Fitting a nanobody to a PIN family toxin

A tryptophan on a helix, with leucines nearby and charged side chains all around, is the landmark of this binding site. It belongs to a putative bacterial PIN family toxin, part of a toxin-antitoxin system, and our binder is a nanobody. Every structure and binding effect here is a computed estimate that would take experiments to confirm.

Target: MRTLVLDTNVLVSGILSEHGPPGWIVDLVMARELATAYDSRIIAEYRDVLARTELKLSPERVNRVLFAIQDAGVLVTPLPWPVALPDADDEPFLASAKAAGAPLVTGNLRHYPTASRCGVTVLSPRQFLETLRDRPGGQRGPGAGDMR

Starting nanobody: QVQLVESGGGLVQPGGSLRLSCAASGSILRTLRMGWYRQAPGKQRELVAHITSDGNTDYADSVKGRFTISRDNAKNTVYLQMNSLKPEDTAVYYCNERSYLPSLDGSGILNFYDSWGQGTQVTVSS

Numbering runs sequentially along each chain, with no antibody scheme. In the starting model, that tryptophan, Trp24, meets the nanobody's Leu32 from CDR1 and its Arg98 and Phe112 from CDR3, while CDR2 lies beside the target's Arg61 and Arg64. Each variant is built on the current lead and compared with it.

1. The N56I+L110I variant's predicted affinity for the target is maintained. In CDR2, Ile56 rests against the target's Arg64 as the asparagine did. In CDR3, Leu110's contact with the target's Asp134 gives way to a backbone hydrogen bond from Ile110 to Arg133. With no clear net gain, the starting design remains the current lead.

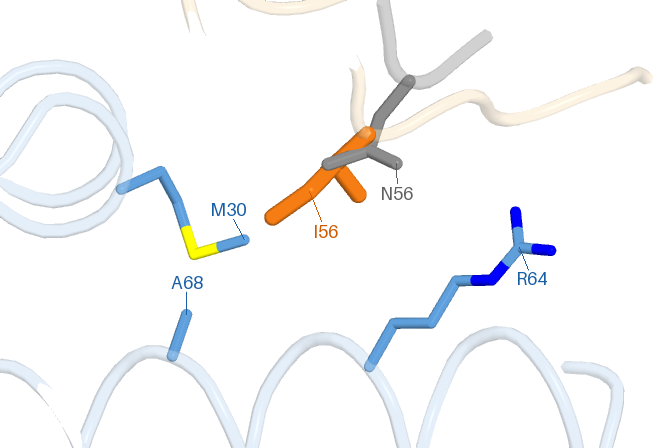
N56I beside the target's Met30, Arg64 and Ala68, with the old side chain gray, the new one orange and target residues blue. The close-ups each come from a single predicted structure, whose polar contacts are dashed; only those that persist from model to model count as bonds in the text.

2. The predicted effect of Y100I+F112S is that binding gets far weaker. Both replacements remove CDR3 aromatic rings: Tyr100 lies against the target's Leu28 and hydrogen-bonds to Glu33, while Phe112 covers Trp24, Leu28 and Arg133. The variant has no reliable modelled pose. Smaller side chains probably leave this greasy patch poorly covered, though the blame can't be divided.

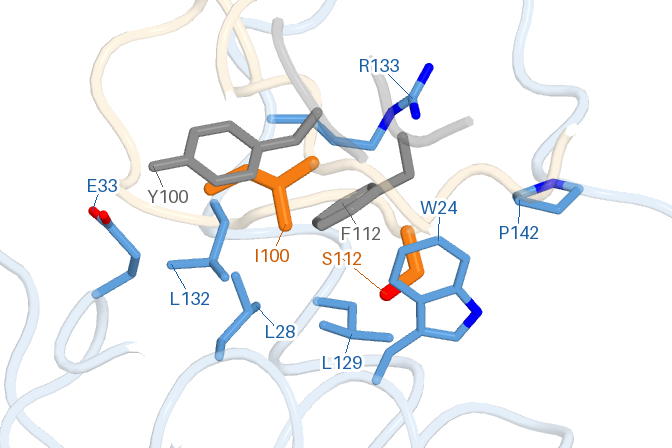
Y100I+F112S laid onto the earlier pose, near the target's Trp24, Leu28, Glu33, Leu132 and Arg133.

3. Introduced into the binder, N56Y+L101R improves the predicted affinity. Where Asn56 reached only the target's Arg64, Tyr56 spreads across Glu60, Arg61 and Arg64, plausibly because a flat ring sits well against long charged side chains. The nanobody's Asp54 also trades its salt bridge with the target's Arg32 for one with Arg64. Position 101 in CDR3 makes no lasting contact before or after, but its contribution isn't isolated. Both replacements enter the current lead.

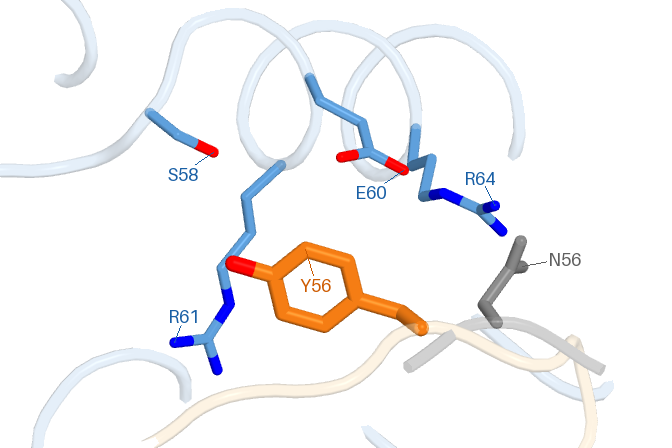
N56Y among the target's Ser58, Glu60, Arg61 and Arg64.

4. In the presence of D58P, modelled binding appears essentially unaffected. Asp58 in CDR2 forms a salt bridge with the target's Arg61, whereas proline only grazes Glu18. That bridge seems dispensable, perhaps because water competes well for both charges. We keep the aspartate.

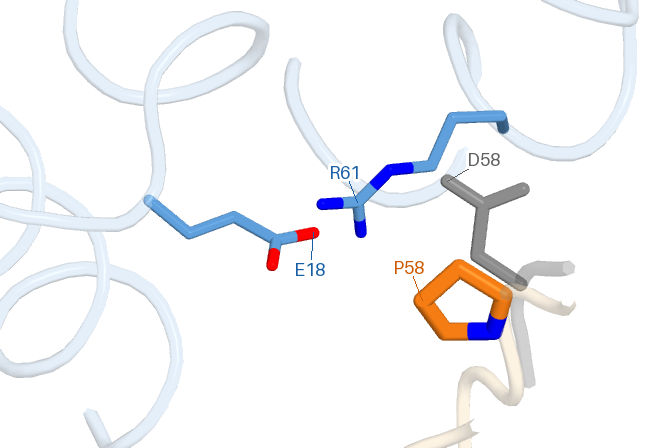
D58P with the target's Glu18 and Arg61.

5. With I109G, the binder is expected to bind more tightly. In the current lead, Ile109 of CDR3 leans on the target's Leu28, while glycine just brushes Leu132. The nanobody's Leu110 takes over the Leu28 contact and gains a backbone-to-backbone hydrogen bond with Leu132, although its Asn111 loses a hydrogen bond to Arg133. Glycine's small size and flexibility may let the loop settle better, and it is carried forward.

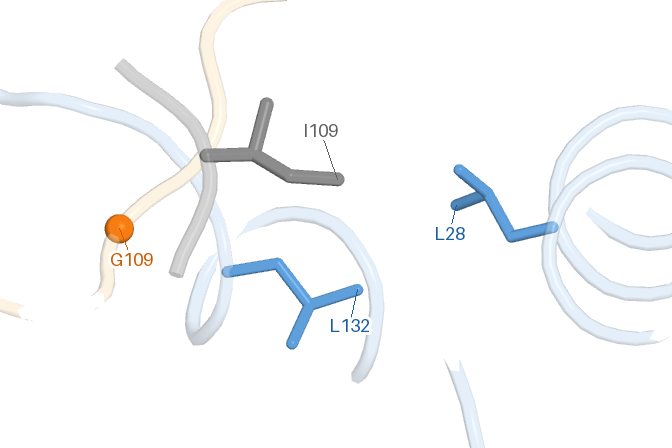
I109G near the target's Leu28 and Leu132.

6. I'd call D114V neutral for predicted binding. Asp114 in CDR3 only skims the target's His19 and Trp24. Valine makes fuller contact with Trp24, but the nanobody's Trp116 loses touch with His19. The two changes may cancel, and the current lead stands.

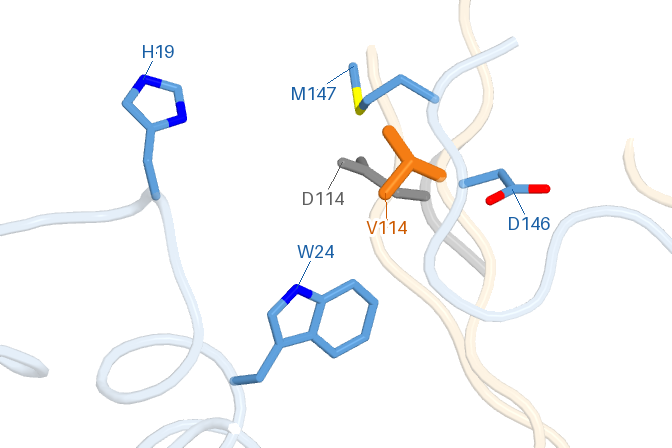
D114V with the target's His19, Trp24, Asp146 and Met147.

7. The L32S+Y56R variant's computed affinity decreases sharply, and no convincing pose emerges. Leu32 in CDR1 nestles against the target's Trp24, Asp27 and Leu28, a space that small, polar serine would struggle to fill. Replacing Tyr56 with arginine would also put a positive charge beside the target's Arg61 and Arg64. Either could explain the loss.

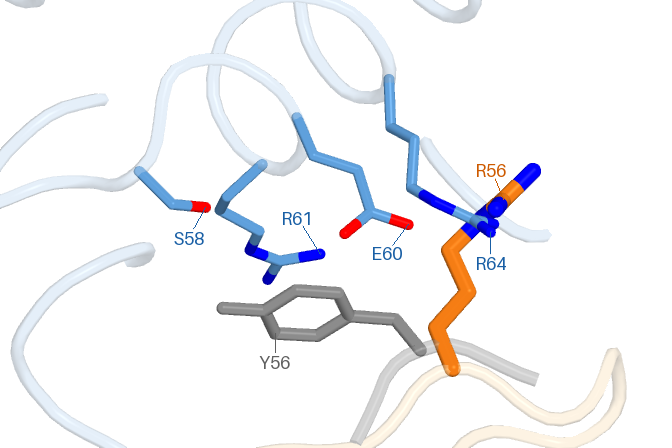
Y56R laid onto the earlier pose, beside the target's Ser58, Glu60, Arg61 and Arg64.

8. The predicted effect of P102V+N111T is that binding gets stronger. Both sit in CDR3: Pro102 has no persistent contact and valine only grazes the target's Glu33, while Asn111 touches Asp134 and threonine makes no lasting contact. The nanobody's Leu110 now presses against Leu132, hinting at a loop adjustment, but the contacts don't really explain the gain. The pair joins the current lead.

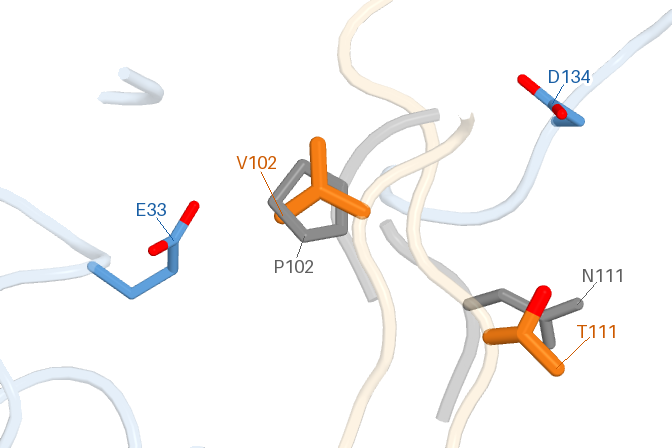
P102V+N111T with the target's Glu33 and Asp134.

9. Introduced into the binder, L110K+Y113I compromises the predicted affinity. Lys110 keeps the backbone hydrogen bond to the target's Leu132 and adds one to Asp134, but loses leucine's close packing with Leu132. Position 113, also in CDR3, only brushes Trp24 with either side chain. Lost hydrophobic contact at 110 is my suspect, though this pair can't prove it.

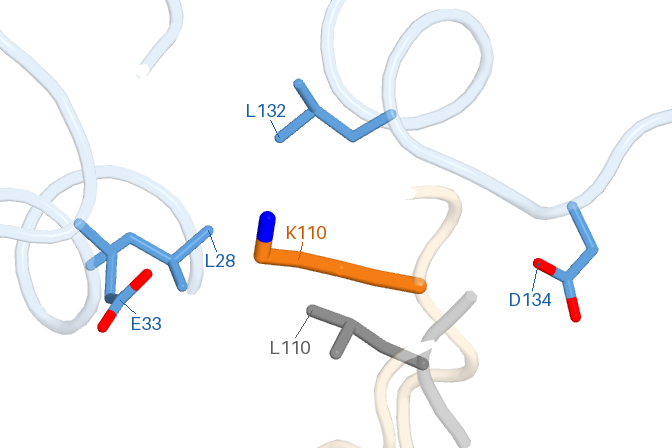
L110K near the target's Leu28, Glu33, Leu132 and Asp134.

10. In the presence of L110I alone, modelled binding appears diminished. Again the backbone bond to the target's Leu132 survives while the packing goes. The nanobody's Ser103 also loses a hydrogen bond to Asp134, and new contacts with Trp24 and His19 don't compensate. Isoleucine was tolerated in the first variant, before Leu110 had settled against Leu132, so leucine's shape seems to matter in this remodelled loop.

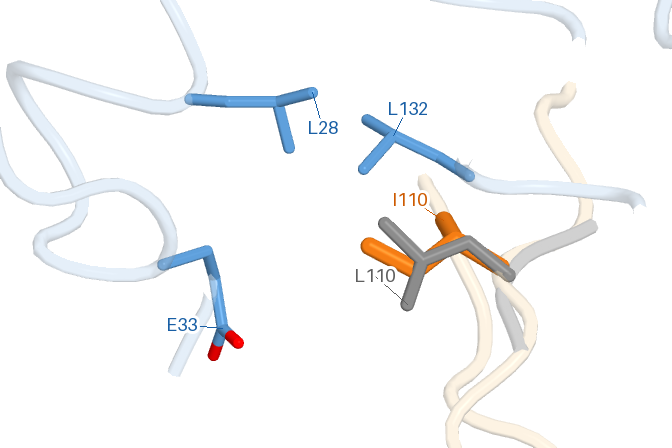
L110I with the target's Leu28, Glu33 and Leu132.

11. With R33I+D105Y, the binder is expected to bind much less tightly, and its placement becomes unreliable. Arg33 in CDR1 forms a salt bridge with the target's Asp27, which isoleucine cannot do. Both old residues also sit near like charges, Arg33 by the target's Arg61 and CDR3's Asp105 by Asp134. Any relief from removing those repulsions is apparently outweighed.

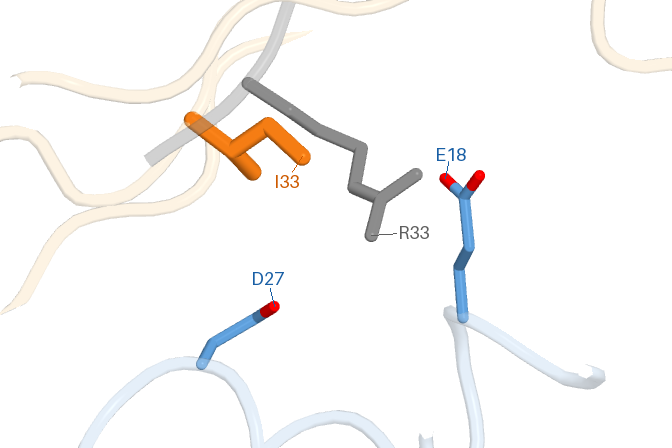
R33I beside the target's Glu18 and Asp27.

12. I'd call R33N+D54F a heavy loser for predicted binding. It removes the charges behind Arg33's salt bridge with the target's Asp27 and Asp54's with Arg64, and no trustworthy pose remains. Asparagine is polar, but short and neutral, and phenylalanine offers no charge either. Suspicion of position 33 grows, though the CDR2 replacement could also be responsible.

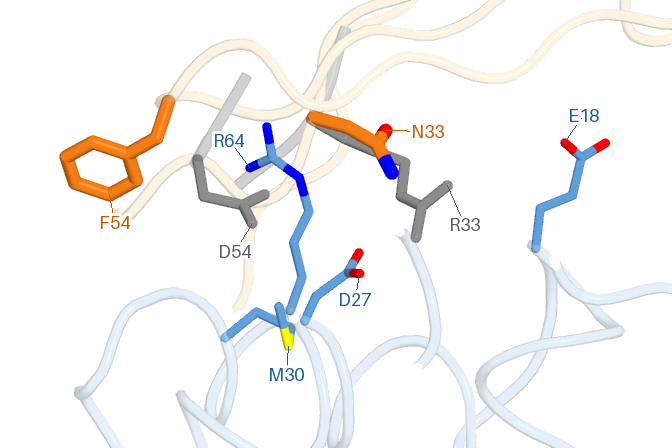
R33N+D54F laid onto the earlier pose, near the target's Glu18, Asp27, Met30 and Arg64.

13. The L32I variant's predicted affinity decreases steeply. Isoleucine still meets the target's Trp24 and Asp27 but no longer reaches Leu28. The nanobody's Asp54 also loses its backbone hydrogen bond to Arg64, while its Asp58 regains the bridge to Arg61. Isoleucine has leucine's atoms but branches closer to the backbone, so this spot seems to demand a particular shape as well as greasiness.

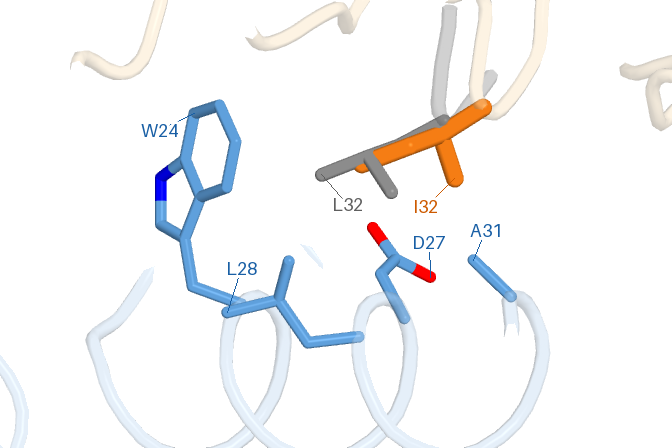
L32I among the target's Trp24, Asp27, Leu28 and Ala31.

14. The computed effect of Y56L+L110I is that binding gets much weaker. Leu56 keeps tyrosine's contacts with the target's Arg61 and Arg64 but misses Glu60. Ile110 makes backbone hydrogen bonds to Leu132 and Asp134, yet again gives up the packing with Leu132. Since L110I alone cost less, losing the broad ring at 56 probably adds to the damage.

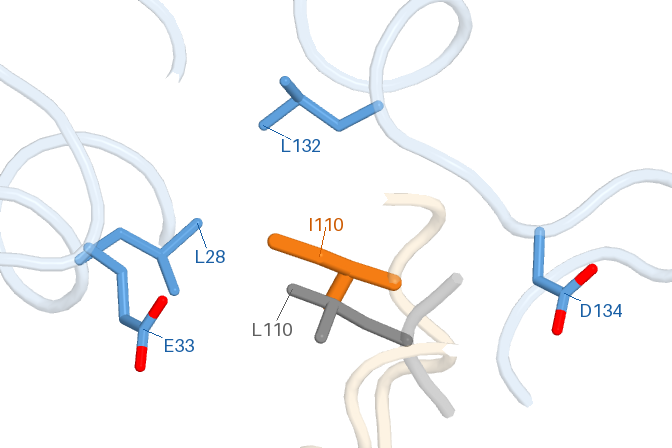
L110I near the target's Leu28, Glu33, Leu132 and Asp134.

15. Introduced into the binder, L32V+R33P severely compromises the predicted affinity, leaving no dependable pose. Valine is shorter than the leucine that spans the target's Trp24, Asp27 and Leu28. Proline cannot replace arginine's salt bridge to Asp27 and may also distort CDR1. The current lead is unchanged.

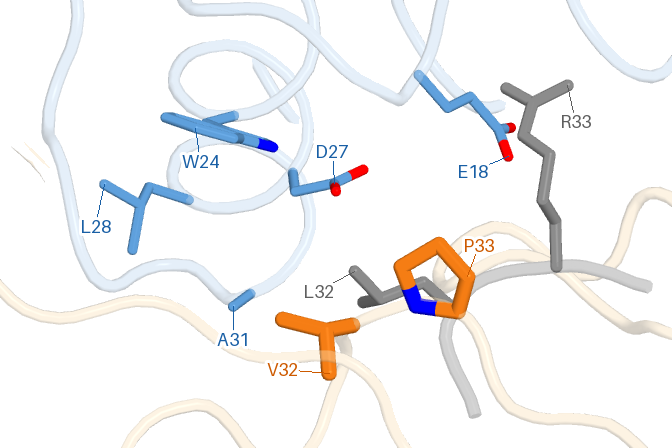
L32V+R33P with the target's Glu18, Trp24, Asp27, Leu28 and Ala31.

The best design overall is variant 8, carrying N56Y+L101R+P102V+I109G+N111T. It has a confidently modelled interface and is predicted to bind far better than the starting nanobody.

Final nanobody: QVQLVESGGGLVQPGGSLRLSCAASGSILRTLRMGWYRQAPGKQRELVAHITSDGYTDYADSVKGRFTISRDNAKNTVYLQMNSLKPEDTAVYYCNERSYRVSLDGSGGLTFYDSWGQGTQVTVSS

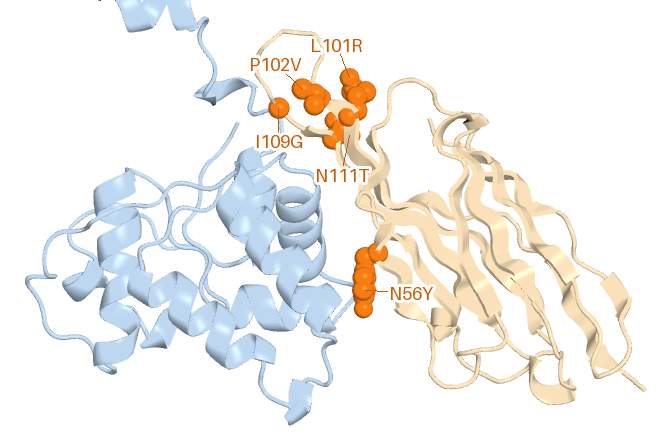
The whole final complex, with the target pale blue, the binder pale orange and side chains that differ from the start as orange spheres.

So what does this target want? The predictions favor close hydrophobic cover for its Trp24, Leu28 and Leu132. On the nanobody, that means leucine at 32 and 110, a glycine at 109 that seems to make room, and probably the rings of Tyr100 and Phe112, tested only together.

Around that patch, the models favor a broad tyrosine at binder position 56 across the target's Glu60, Arg61 and Arg64. They also support keeping the nanobody's Arg33 against Asp27 and Asp54 against Arg64, though neither was replaced alone. Its Arg30 and Arg98 form salt bridges with the target's Glu33 and Asp27 but remain untested, while binder positions 58 and 114 look more forgiving.

On these predictions, avoid shrinking the side chains over the hydrophobic patch, stripping the charge from binder position 33, or treating isoleucine as a free substitute for leucine.